The binder covered a surface of Aquifex aeolicus peroxiredoxin made of two helical stretches and neighbouring loops, where exposed aromatic side chains lay among polar and charged ones. It was a helical minibinder of 89 residues, and each step changed the running best. All structures and outcomes here were computed: each verdict reflects a predicted interface, not a measured affinity.

Target sequence: MEVVSLPRLGEPAPAFEAQTTFGPVKFPDDFKGQWVVLFSHPADFTPVCTTEFVAFAKNYEEFKKRNVQLIGLSVDSNFSHIAWVMNIKEKFGIEIPFPIIADHNMEVAKKYGMIHPAQSTTFTVRALFVIDDKGILRAMIYYPLTTGRNIREVIRLVDALQTADREGVATPADWVPEPQTWEFTEENTKVIVPPPTTYEDAVKRLQEGYECADWYICKKKV

Starting binder: SNPIAAMKRMTDDTLRQLLYRVVRRVAPGQSDDDVEELARTLVKVIRNADPDEPERNVRFLGEVVAVVFGLDVEQSIKDFARALADVLN

Co-folded model of the target and the binder:
Amino acid sequence: MEVVSLPRLGEPAPAFEAQTTFGPVKFPDDFKGQWVVLFSHPADFTPVCTTEFVAFAKNYEEFKKRNVQLIGLSVDSNFSHIAWVMNIKEKFGIEIPFPIIADHNMEVAKKYGMIHPAQSTTFTVRALFVIDDKGILRAMIYYPLTTGRNIREVIRLVDALQTADREGVATPADWVPEPQTWEFTEENTKVIVPPPTTYEDAVKRLQEGYECADWYICKKKV
Amino acid sequence: SNPIAAMKRMTDDTLRQLLYRVVRRVAPGQSDDDVEELARTLVKVIRNADPDEPERNVRFLGEVVAVVFGLDVEQSIKDFARALADVLN
Repeated sequence: MEVVSLPRLGEPAPAFEAQTTFGPVKFPDDFKGQWVVLFSHPADFTPVCTTEFVAFAKNYEEFKKRNVQLIGLSVDSNFSHIAWVMNIKEKFGIEIPFPIIADHNMEVAKKYGMIHPAQSTTFTVRALFVIDDKGILRAMIYYPLTTGRNIREVIRLVDALQTADREGVATPADWVPEPQTWEFTEENTKVIVPPPTTYEDAVKRLQEGYECADWYICKKKV
Repeated sequence: SNPIAAMKRMTDDTLRQLLYRVVRRVAPGQSDDDVEELARTLVKVIRNADPDEPERNVRFLGEVVAVVFGLDVEQSIKDFARALADVLN
């Protein structure tokens, strides 16, 4: 029985070299002095993944304020990443301001335990790693394919870690840096309608009255 | 006359082979591996394209080829559209 080895909190994050949409990187060496949020997504051009990237991009200034570099990852090619970033800009008017690793050979995914066979043997799960400015792994989150991550929670987690470091304290359950840090709206209650898988269904989708940003990204209220 | 709709009705393998031929004509100097990988990428783009905007989607495909291979964007758009029409004929 083969044992899957996960990286461990408090240890140096596994080092790697990879190609990204911003060119090659050496991790952690190129990012010393910054915190990093390294996060994987299953596949480019899919609904949940697209909503996550838009949300990360919309919150990029909050990460910058905290000295955090975002780095995306999937097993898709760099060409796929480029085309997807272009698609997001065209459809949402949003630029993706951070690099995306093309982990085509799964080397980084394996080092970080991002492949969970019961979810997929060929795509990464929705994994997220918080790595501090000394290259030490501080937190990790693993989500299934069907559940989009809460970007506000990622920011809160960074705040908690940085506060604990600065002040020499611990943060209790449900800690927030300020009262009323986050508000929810009706938009946050909507779910993704499964994307069409045939041309006929794609044509029908546009006539079904869903709220669509693209015909494969349609939402409804439950 | 709707090339996006026509392409969406093809199997992934047939569409990939067609797009390989189109990309090869637009970018004849690129390696076989890069043309093949871009063809696979364009299949994903087409699967997610709105078939009701065929002219916009064909333009977008040409733009992707240009950005990926560092070609002149307007020339790539024209070349892609021409090559696609020829291959679908």

## Step 1: K44W

K44W, in binder helix 3, was predicted to be very harmful. The lysine had formed a salt bridge with target D76, hydrogen-bonded to S80 and rested against F45. With tryptophan, which is bulky and uncharged, the binder could not be placed reliably, so lysine stayed.

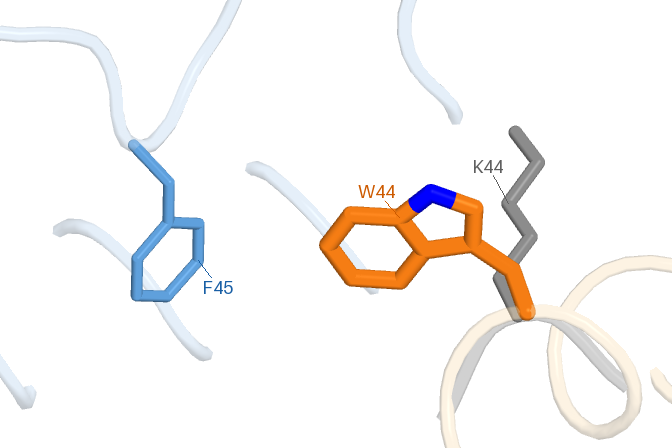
K44W near target F45, with the old binder overlaid on the new pose, the old side chain gray, the new one orange and the target residue blue. The close-ups each come from a single predicted structure, whose polar contacts are dashed; some don't hold up in repeat predictions, and the text doesn't count them.

## Step 2: E63F

The modelled interface deteriorated sharply with E63F in helix 4, and the change was dropped. The glutamate had only grazed target M86, yet phenylalanine left the binding mode uncertain. That slight contact does not explain so large a loss.

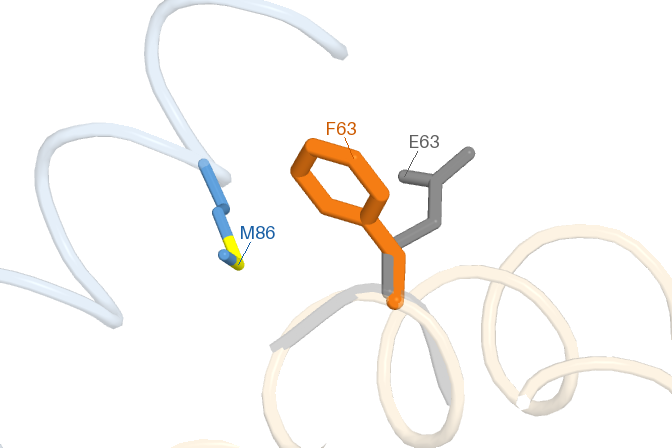
E63F beside target M86, with the old binder overlaid on the new pose.

## Step 3: D34F and E37T

Together, D34F and E37T in helix 3 were expected to reduce affinity greatly. Both original residues had lain against target F79, and binder E37 had hydrogen-bonded to target S77. No dependable complex emerged, and the pair was rejected. Threonine may be too short to keep that bond, although either change could be responsible.

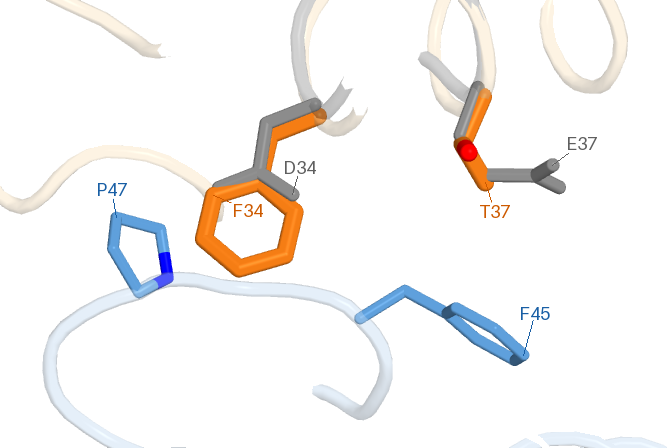
D34F and E37T with target F45 and P47, the old binder overlaid on the new pose.

## Step 4: A49L and V67Y

A large predicted loss followed A49L, in the loop after helix 3, and V67Y, in helix 4. The alanine had brushed target W215, while the valine had packed against target M86. Either larger side chain may have crowded the interface, but the pose was too uncertain to tell. Neither was kept.

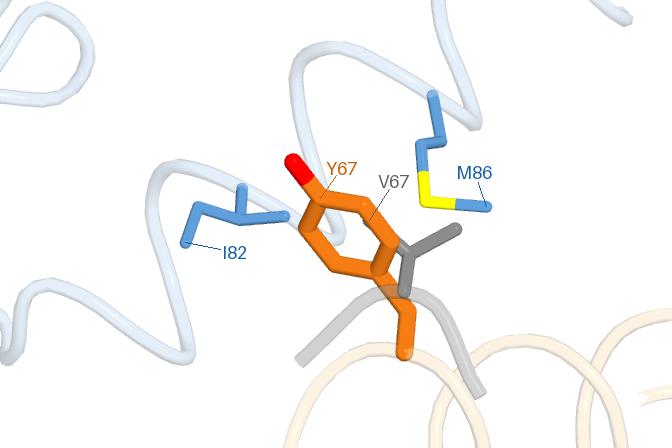
V67Y with target I82 and M86.

## Step 5: K8F and P51W

K8F in helix 1 and P51W in the loop were predicted to be harmless, with no clear gain. Both positions retained their contacts with target Y199 and W215 and added A202, and the tryptophan also reached V203 and L206. Binder D50, however, left target W215 and sat near the like-charged D214, perhaps offsetting the extra packing. The starting design remained the running best.

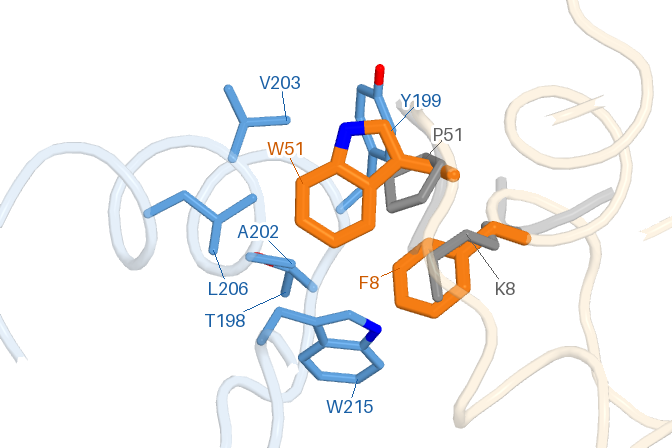
K8F and P51W among target Y199, A202, V203, L206 and W215.

## Step 6: R9W and V45W

With R9W in helix 1 and V45W in helix 3, the binder was predicted to bind much more weakly. The arginine had leaned on target Y199 and the valine on target F45. The variant had no trustworthy pose and was discarded, suggesting that at least one site could not accommodate tryptophan.

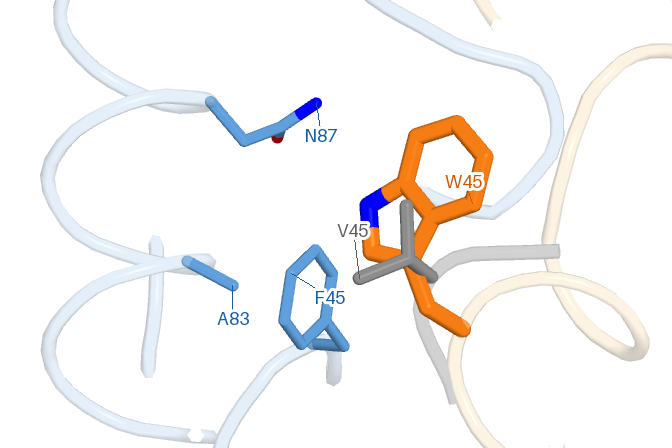
V45W with target F45, A83 and N87.

## Step 7: D34M and N48W

D34M and N48W, both in helix 3, brought a steep predicted loss and were set aside. The aspartate had contacted target F79, and the asparagine target F45 and Y216; their replacements could not be located with confidence. Tryptophan may have been too large beside those rings, but its effect was not isolated.

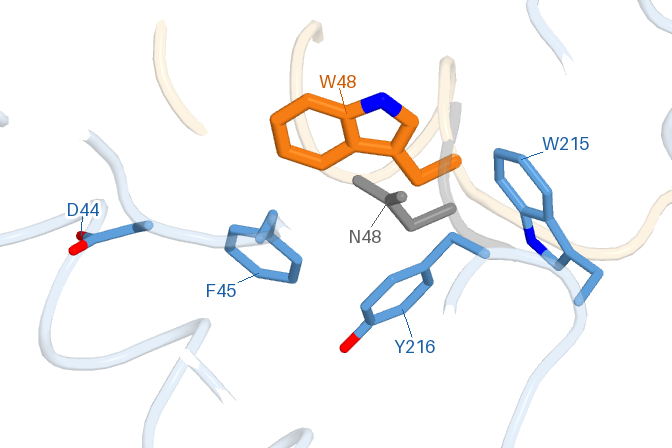
N48W with target D44, F45, W215 and Y216.

## Step 8: R47S and V67I

Combining R47S in helix 3 with V67I in helix 4 was predicted to be strongly harmful. The arginine had made no lasting target contact, and the valine had met target M86. These contacts do not explain why the pose became unreliable. Both original residues stayed.

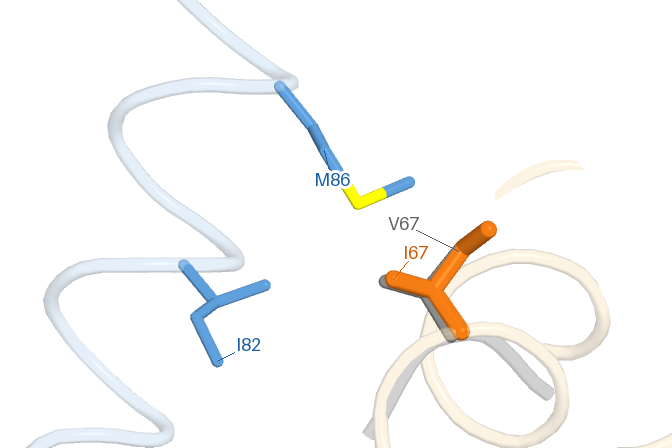
V67I beside target I82 and M86.

## Step 9: D50N and D52L

The modelled interface improved with the loop changes D50N and D52L, and both entered the running best. Position 50 went from packing against target W215 to skimming L206, D214 and W215, while position 52 still only brushed L206. Elsewhere, binder E53 gained a salt bridge with target K91, and binder P51 lost its packing with target W215. Removing negative charge near the acidic target D214 and hydrophobic L206 plausibly helped, though neither change can take sole credit.

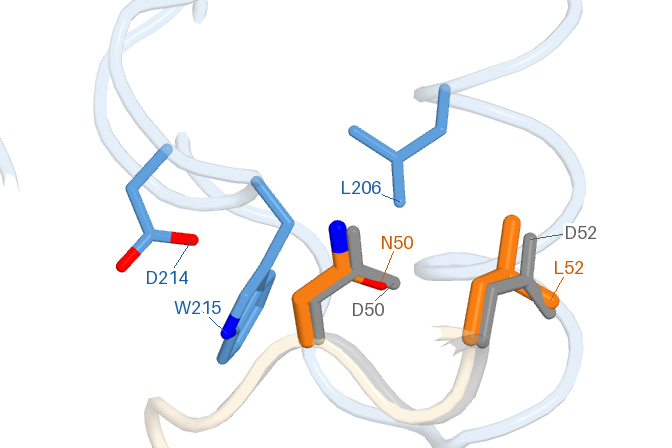
D50N and D52L with target L206, D214 and W215.

## Step 10: V68I

V68I in helix 4 was expected to enhance affinity and was carried forward. Isoleucine kept the valine's contact with target F79 and also reached I82, suggesting that its extra carbon filled a small hydrophobic gap. Binder N48 and R56 also gained hydrogen bonds to the target backbone at F45 and E90, respectively.

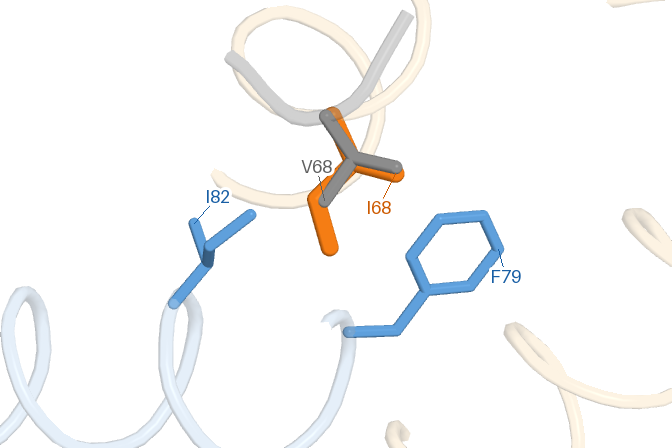
V68I with target F79 and I82.

## Step 11: A49Y

The loop change A49Y produced a large predicted loss and was not retained. Its backbone hydrogen bond to target W215 survived, and binder R56 gained packing with target E90. However, binder K8 and K44 lost their packing with target Y199 and F45, respectively, and binder T41 lost its bond to the backbone of target S80. The large ring may have shifted the whole binder.

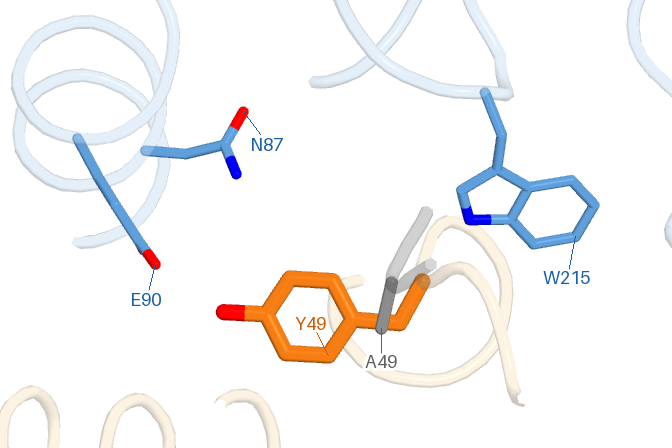
A49Y with target N87, E90 and W215.

## Step 12: V64F

The binder carrying V64F in helix 4 was predicted to bind far more weakly. Valine had sat against target M86, whereas phenylalanine gave no convincing arrangement, probably because the facing helices left too little room. Valine stayed.

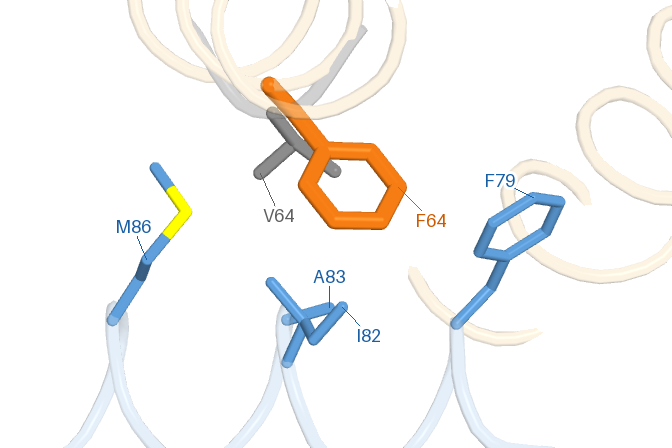
V64F among target F79, I82, A83 and M86.

## Step 13: N48V and N57E

N48V in helix 3 and N57E in helix 4 were predicted to be helpful, and both joined the running best. Valine gave up the asparagine's hydrogen bond to the backbone of target F45, but preserved the packing with F45 and Y216 and the backbone bond to W215. Glutamate turned a glancing contact with target K91 into a salt bridge. That charge pairing is a plausible source of the gain, although the changes were not tested separately.

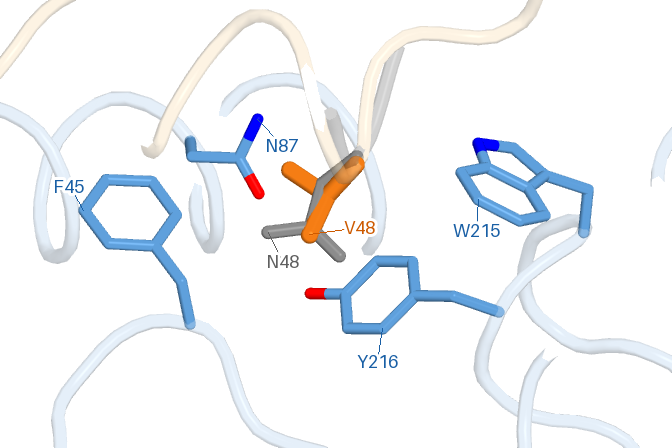
N48V with target F45, N87, W215 and Y216.

## Step 14: Q17K and T41V

Predicted binding was essentially unchanged by Q17K in helix 2 and T41V in helix 3, so neither was adopted. Position 17 had no persistent target contact before or after. Valine, similar in shape to threonine, still packed against target F79 and S80 but lacked the hydroxyl to bond to the S80 backbone. Binder helix 1 lost its packing with target Y199, while binder L52 gained it and binder K8 and P51 met target W215, possibly compensating.

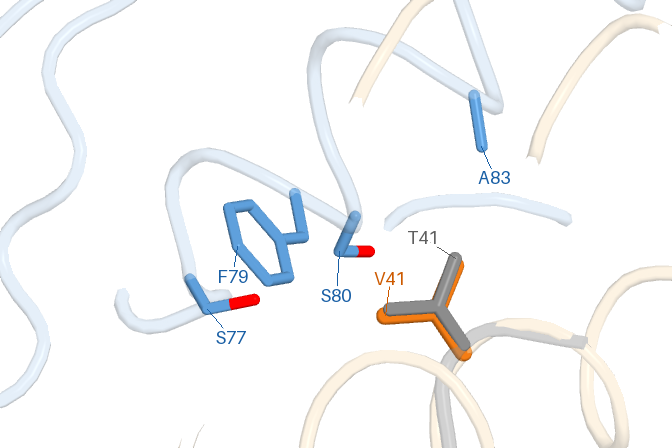
T41V with target S77, F79, S80 and A83.

## Step 15: A5L and K8L

The modelled interface held level with A5L and K8L in helix 1, leaving the running best in place. Both leucines lay against target Y199, as their predecessors had. Among other shifts, binder R9 traded a salt bridge with target E200 for a hydrogen bond to Y199, and binder P51 moved from target Y199 to W215. The added hydrophobic surface apparently rearranged contacts without net benefit.

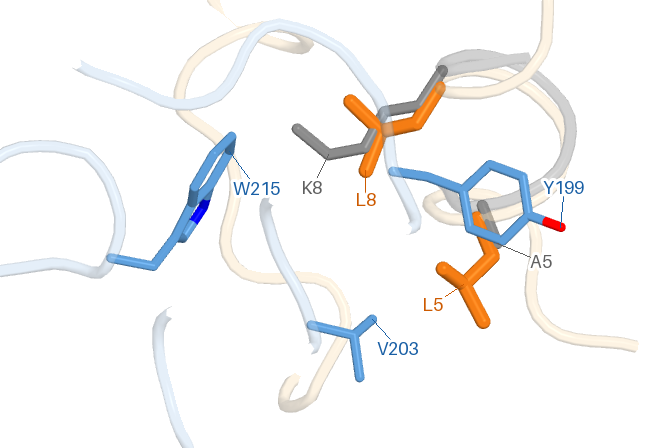
A5L and K8L with target Y199, V203 and W215.

## Step 16: T41V and A49S

T41V in helix 3, now with A49S in the loop, was predicted to be harmless but no better, and the pair was not kept. Valine again packed against target F79 and S80 without the hydrogen bond. Serine preserved the backbone bond to target W215, and its small size may explain why it was tolerated where tyrosine was not. Binder P51 reached target L206, while binder R9 lost its salt bridge with target E200 and binder K44 its packing with target S80.

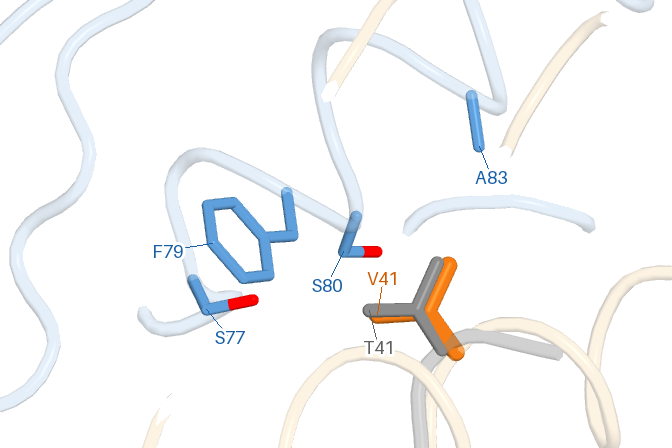
T41V beside target S77, F79, S80 and A83.

## The resulting design

The best design came from step 13 and carried N48V, D50N, D52L, N57E and V68I. It had a confidently modelled interface and was predicted to bind much more tightly than the start.

Final binder: SNPIAAMKRMTDDTLRQLLYRVVRRVAPGQSDDDVEELARTLVKVIRVANPLEPEREVRFLGEVVAVIFGLDVEQSIKDFARALADVLN

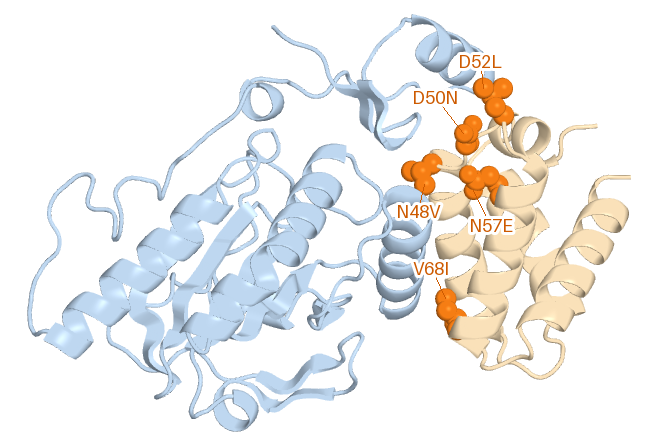
The final complex, with the target pale blue, the binder pale orange and side chains that differ from the start as orange spheres.

The predictions favored moderately sized hydrophobic residues at binder positions 38, 64, 67 and 68, alongside the existing F60 and F69, covering target F79, I82, A83 and M86. Compact valines at binder 45 and 48 suited target F45, and a small residue at 49 suited the backbone contact with target W215. Uncharged residues at binder 50 and 52 were favored as a pair, whereas positions 5, 8, 41 and 51 tolerated substitution.

Around this core, the favored design paired binder E37 with target S77 and matched charges: binder K44, R56 and R9 with target D76, E90 and E200, and binder E57 with target K91. The predictions argued against large aromatics at binder 44, 49, 63 and 64 and, less certainly because those changes came in pairs, at 9, 34, 45, 48 and 67.